Engineer: A phenylalanine near the end of the target's chain is the only aromatic residue in this site. The target is the bacterial RQC P-site tRNA stabilizing factor, and the binder is a nanobody, numbered sequentially.

Target: MAKGNSRGEDVRLDKFLQLSRLVKRRVSAREACRGGRVQVNGRIARPGREVKVGDEITLIWGRKALTVKVLALPERSIPASQAKTLYSIIGEESIPSPEYQDFS

Starting nanobody: QVQLQESGGGLVQAGGSLRLSCAASGSTISRKLNGWYRQAPGKQRELVAVIVFSLTEYADSVKGRFTISRDNAKNTVYLQMDSLRPEDTAVYYCNAKELRPGGQEYWGQGTQVTVSS

Predicted starting complex, target first:
């Protein structure tokens, strides 16, 4: 289905991350994608990846991996109080650090 | 059921190299956090290398000498160990952790690495 997502205004991954407030600034979202910290449906994703409803996005930020399911794609910015309606949280896991192996 | 099988351990002289392999079955490793841990006699198990997506991190004691990698097509995680020292002597364990709710953590049975001076 090569053109199934070509509504002409499909949301880029970096834009979605910013609009959903999962990442505060779009530049930071772009850098997270380029740094290999974002997967879509189990594959490392570039900032320009088109996002679809139903996609599962895993974002590594700090020492955590957060996985969300995309519920909606806005065409324009929405208030921060409504940003969480764009996704549901599937899971959150801590990433162990070899440099800081705290057993407390 | 995910299973992890380590191989590649053995006896090596200081300064030498070994490559550990961890073959996974029952699930793909591309969606998991993978790690190599080691435990020397009388010591706590320590994380020496971790790979998640394309990101890698290393313990200071092995940085620059050890390299974690994985080959998703072969469903295998590797630990290349160069410039080995006697203090690297330990049982090395492969680890995989699912990055989702209710996800499991899996361990191999370990492979012995002995570095003689």

Analyst: Every structure, and every gain, loss or tie, is a computational estimate, not a measurement. Each mutant changes the nanobody and is compared with the template, the best design so far.

Engineer: Does S54->T with L55->F and A59->N, in CDR2, enhance affinity? L55 rests on target R37 and I60, while S54 and A59 only graze the target.

Analyst: No, predicted affinity is comparable, so the template stays. T54 hydrogen-bonds to the backbone of target G35 and G36, but F55 loses the leucine's packing, perhaps cancelling any gain.

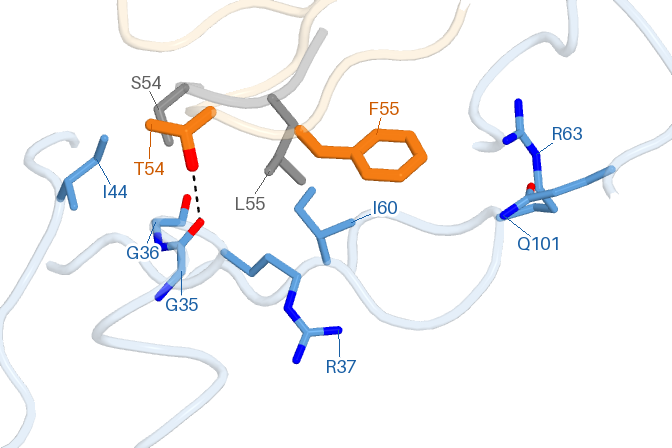
S54->T and L55->F near target G35, G36, R37 and I60, with old side chains gray, new ones orange and target residues blue. Throughout, dashed lines are the polar contacts of just the one model drawn; the description keeps to bonds found in a majority of the models.

Engineer: Y58->H, where the tyrosine brushes target P98 and E99: good idea or bad?

Analyst: Neither, really. Modelled binding holds steady. Histidine just skims target P98, suggesting a peripheral position.

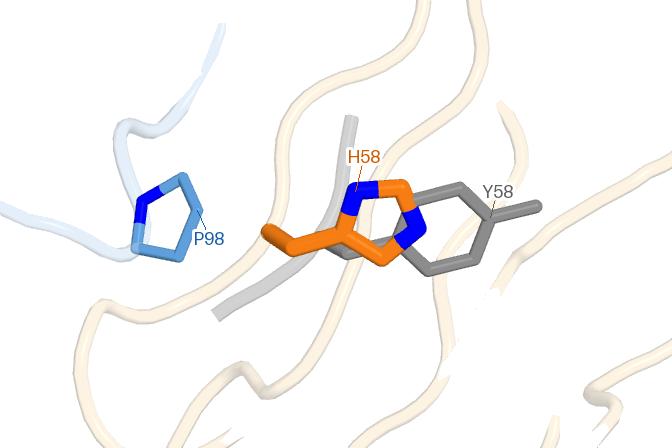
Y58->H beside target P98.

Engineer: Is Y58->F, at that same light contact, a stronger binder?

Analyst: No, it should bind about as well. The ring still grazes both target residues, so the hydroxyl seems dispensable.

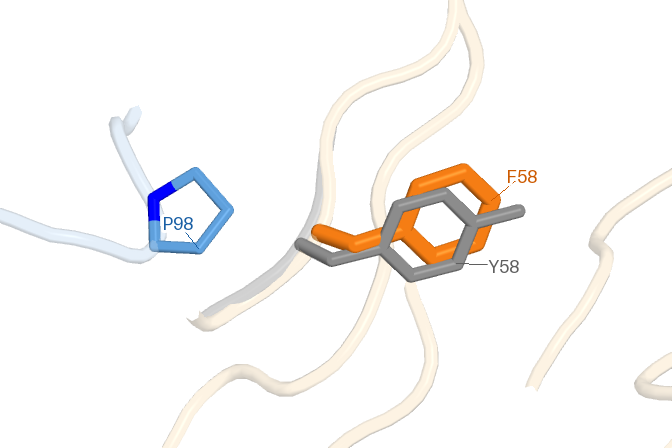
Y58->F beside target P98.

Engineer: Does L55->F alone, against target R37 and I60, raise, lower or preserve binding?

Analyst: It preserves predicted binding. Here phenylalanine keeps both contacts, and its extra bulk apparently adds little.

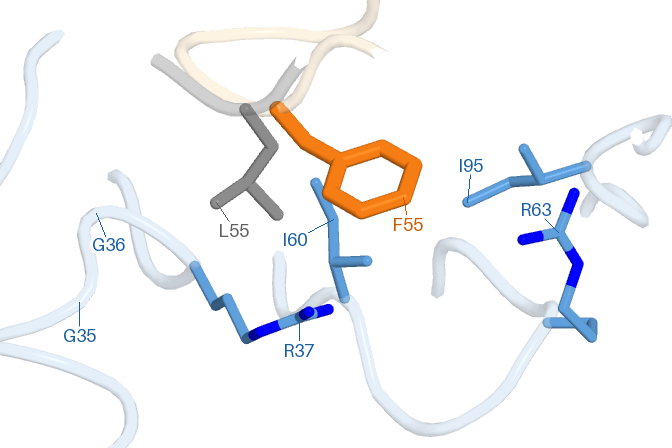
L55->F near target R37 and I60.

Engineer: What is the expected outcome of P101->Y in CDR3? The proline lies on target I90 and G91.

Analyst: Likely much improved, and this becomes the template. Tyrosine covers the target strand from I89 to E92 and forms a backbone-to-backbone hydrogen bond with I90. The broad ring probably helps, as may the backbone NH that proline lacks.

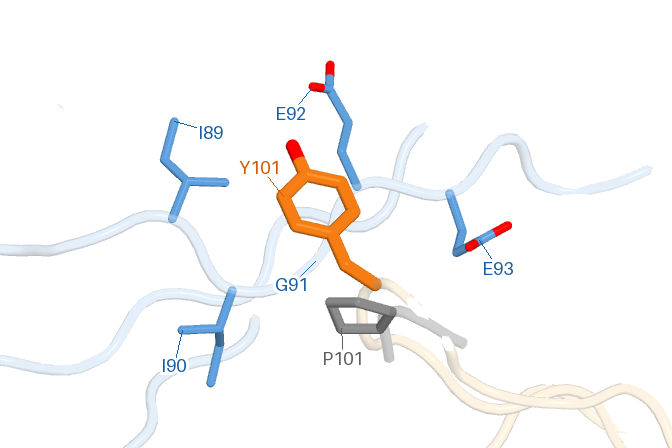
P101->Y along target I89 to E93.

Engineer: Does V52->M with E57->S and R100->Y enhance affinity? V52 touches target I60, while E57 and R100 form salt bridges with target R63 and E56, respectively.

Analyst: No, predicted affinity is diminished. M52 moves to target A65, E93 and I95, S57 bonds to target P96's backbone, and Y100 hydrogen-bonds to target E56. These may not repay the lost salt bridges, but no single change can be blamed.

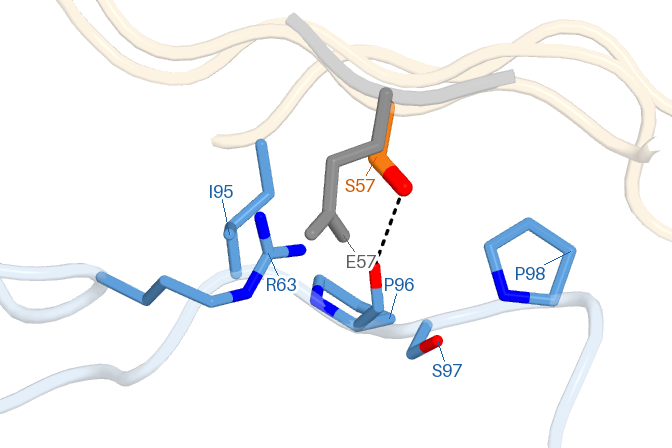
E57->S near target R63, I95 and P96, with the old binder laid onto the new pose.

Engineer: F53->A in CDR2: good idea or bad? The ring contacts target R37, V38, Q39, I44, T58 and I60.

Analyst: Good idea. Computed affinity rises, and the change is kept. Alanine retains only target Q39, but binder S54 now bonds to the backbone of target G35 and G36, and binder V52 reaches target I95. The ring may have kept the loop from settling.

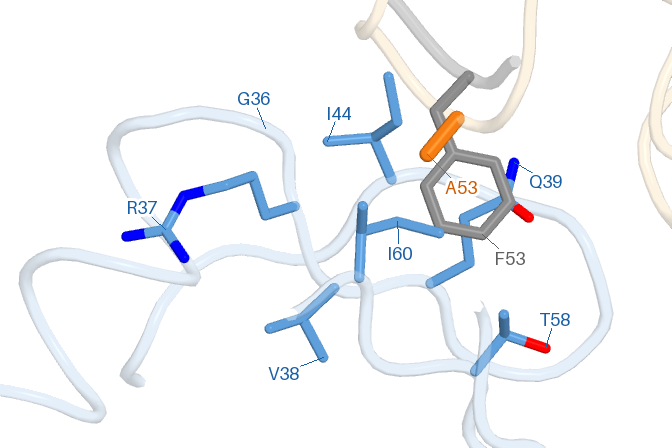
F53->A near target R37, Q39, I44 and I60.

Engineer: Is S54->G a stronger binder? The serine makes those new bonds and leans on target G36.

Analyst: Yes, stronger in the model, and it joins the template. Only the backbone-to-backbone bond with target G36 remains. Contacts don't explain the gain, though glycine's flexibility may suit the turn.

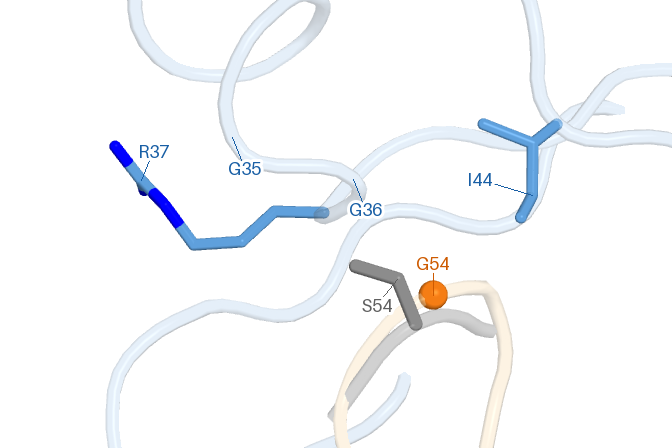
S54->G beside target G35 and G36.

Engineer: What do S30->G and L33->I in CDR1, plus E57->K, do to binding? S30 bonds to target Q39 and G42, L33 lies on target I95 and P96, and E57 pairs with target R63.

Analyst: They preserve it, by prediction, so none is kept. The bond to target G42 and the salt bridge go, while I33 holds the leucine's contacts. Neither lost interaction looks essential.

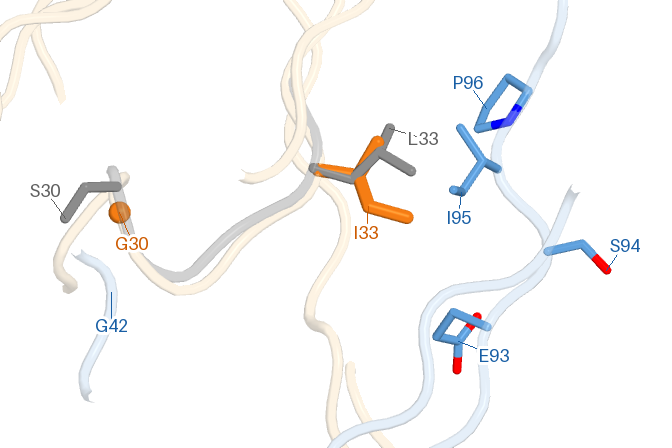
L33->I and S30->G near target G42, I95 and P96.

Engineer: What is expected of S30->G alone, from those same bonds?

Analyst: Likely comparable to the template. The backbone bond to target Q39 survives, and binder N72 picks up target G42, possibly compensating.

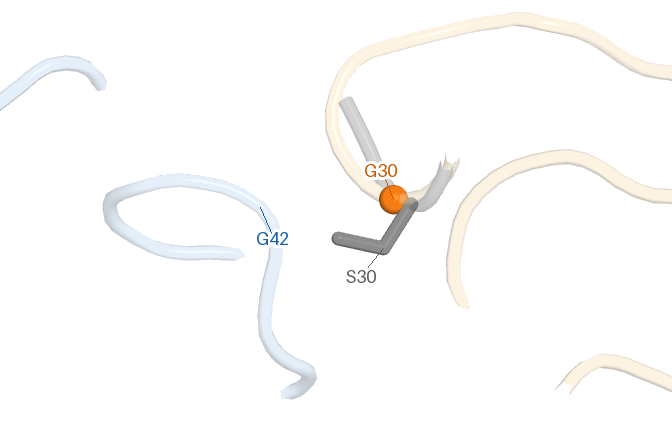
S30->G beside target G42.

Engineer: Does T28->I with K32->S and L33->I enhance affinity? Only L33 has steady partners, target I95 and P96.

Analyst: Yes, predicted affinity is enhanced, and all three carry forward. I33 keeps target I95, I28 and S32 make no lasting contact, and framework L47 gains packing on target S97 and Q101. CDR1 may sit differently, but the credit can't be assigned.

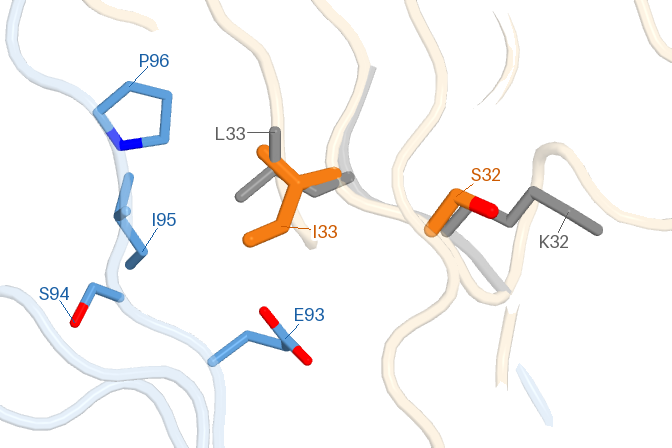
L33->I and K32->S near target E93 to P96.

Engineer: Y58->F, L99->F and Y101->W: good idea or bad? Y58 skims target P98 and E99, L99 touches target T58, and Y101 spans target I89 to E92.

Analyst: Bad idea; modelled binding drops sharply. F99 spreads onto target Q39, I60 and A65, while W101 reaches target T67 but loses the backbone bond to target I90. Two larger side chains may displace CDR3, though neither is isolated.

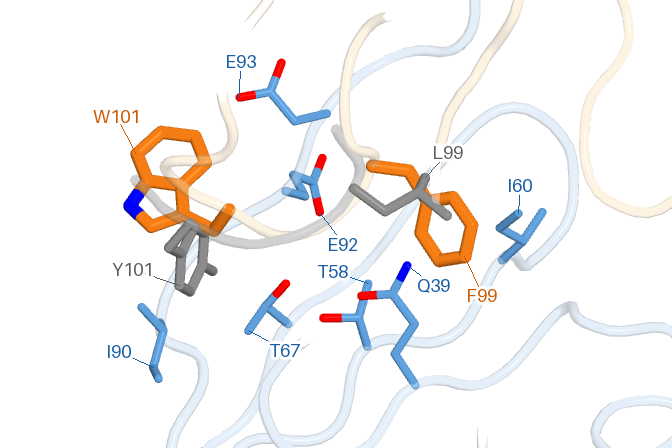
L99->F and Y101->W near target T58, T67 and I90, with the old binder laid onto the new pose.

Engineer: Is G54->P a stronger binder? The glycine bonds to target G36's backbone.

Analyst: No, it's predicted to be far weaker. Proline presses on target G36 and I44 but has no NH to donate, and the bond disappears. Its rigidity probably hurts too.

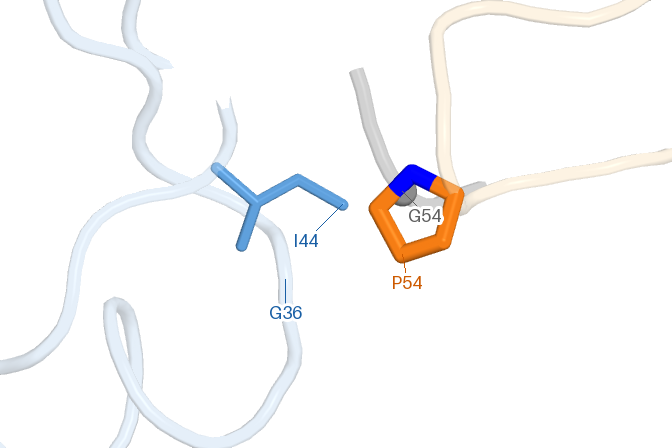
G54->P against target G36 and I44.

Engineer: Does E57->W raise, lower or preserve binding? The glutamate pairs with target R63 and touches target P98.

Analyst: It preserves computed binding. Tryptophan lies against target R63, I95 and P98, so packing may substitute for the charge pair.

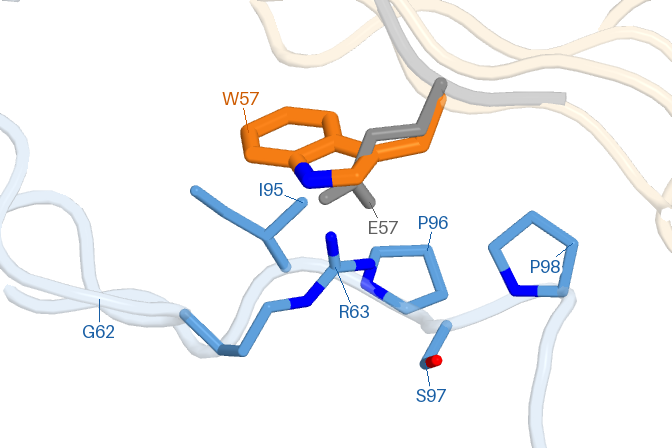
E57->W near target R63, I95 and P98.

Engineer: What is the outlook for L55->V, on target R37 and I60?

Analyst: Likely comparable to the template. Valine keeps both contacts, so a smaller hydrophobic group seems sufficient.

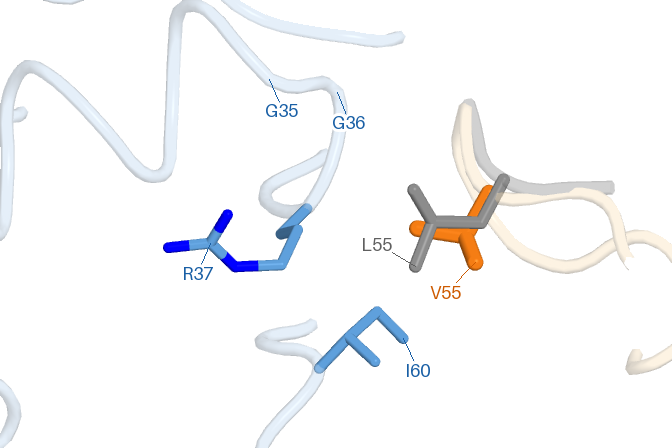
L55->V near target R37 and I60.

Engineer: Does Y58->F enhance affinity on this template, where tyrosine still brushes target P98 and E99?

Analyst: No, expected affinity is comparable. The contacts stay faint, which again suggests the hydroxyl contributes little.

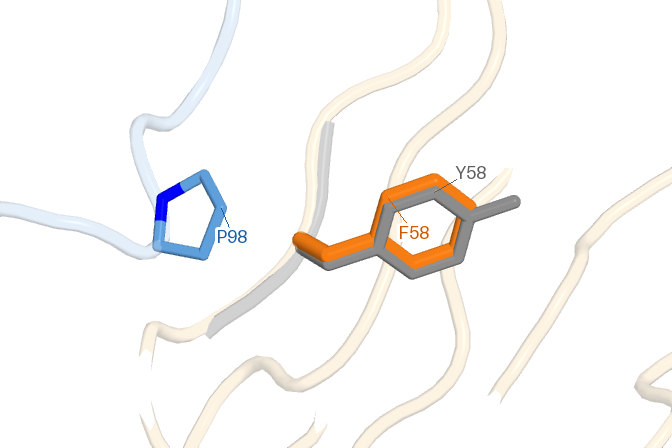
Y58->F next to target P98.

Engineer: R31->K in CDR1: good idea or bad? The arginine touches target N41 and forms a salt bridge with target E56.

Analyst: Neither. Predicted binding holds steady. Lysine lets go of target N41 but keeps the bridge, so either positive side chain seems to serve.

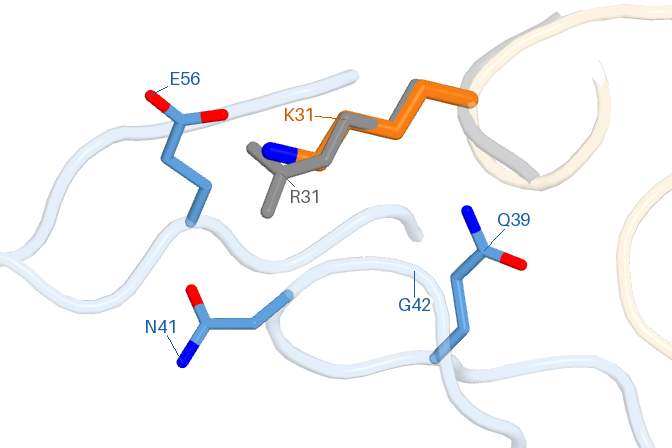
R31->K near target N41 and E56.

Engineer: Is R31->G with A53->P and L55->Y a stronger binder? R31 holds target N41 and E56, A53 touches target Q39 and I60, and L55 lies on target R37 and I60.

Analyst: No, weaker in the model. The pose shifts, with G31 bonding to target Q39, P53 meeting target G36, R37 and I60, and Y55 moving to target I95. The salt bridge and binder G54's backbone bond both vanish, plausibly accounting for the loss.

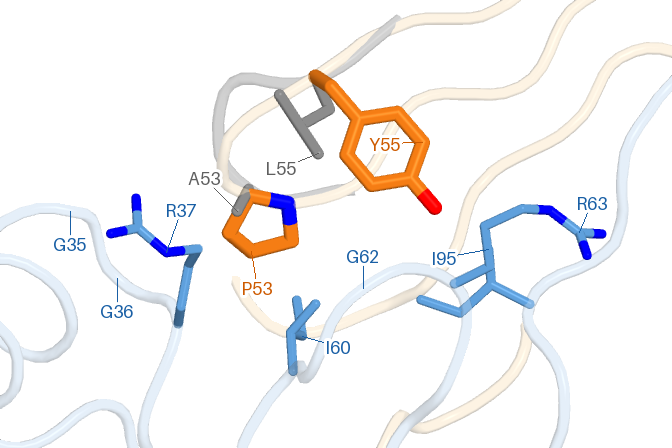
A53->P and L55->Y near target G36, R37, I60 and I95, with the old binder laid onto the new pose.

Engineer: Does Y101->V raise, lower or preserve binding? The tyrosine covers target I89 to E92 and bonds to I90's backbone.

Analyst: It lowers predicted binding greatly. Valine keeps the backbone bond but touches only target I90, which suggests the bond is not enough without the ring's coverage.

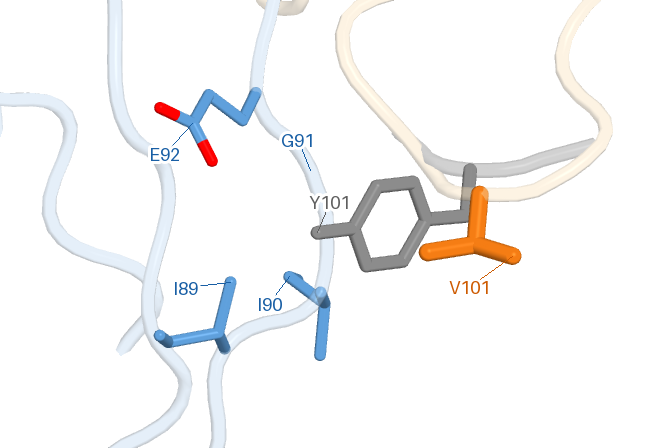
Y101->V along target I89 to E92.

Engineer: Which design is best overall?

Analyst: The one carrying T28->I, K32->S, L33->I, F53->A, S54->G and P101->Y. It is predicted to bind far better than the start, with a confidently modelled interface.

Final nanobody: QVQLQESGGGLVQAGGSLRLSCAASGSIISRSINGWYRQAPGKQRELVAVIVAGLTEYADSVKGRFTISRDNAKNTVYLQMDSLRPEDTAVYYCNAKELRYGGQEYWGQGTQVTVSS

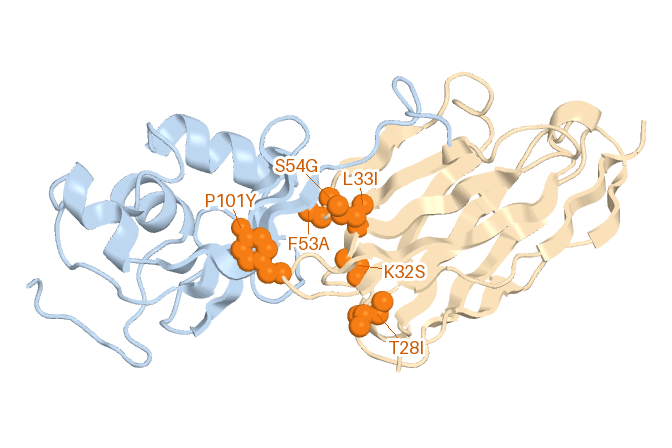
The final complex, with the target pale blue, the binder pale orange and side chains that differ from the start as orange spheres.

Engineer: So what does this target want from a binder?

Analyst: The predictions favor tyrosine at binder position 101, covering target I89 to E92 and bonding to the backbone there. In CDR2 they favor alanine at 53 and glycine at 54, letting the loop's backbone meet target G36. Hydrophobic I33, L47, V50 and V52 line the target's I95 to P98 stretch, and framework Q44 meets that lone phenylalanine, target F103.

Binder position 31 takes arginine or lysine opposite target E56, position 55 accepts leucine, valine or phenylalanine, and 30, 57 and 58 are tolerant. The predictions disfavor proline at 54, phenylalanine at 53, valine or proline at 101, and the combination that enlarges both 99 and 101.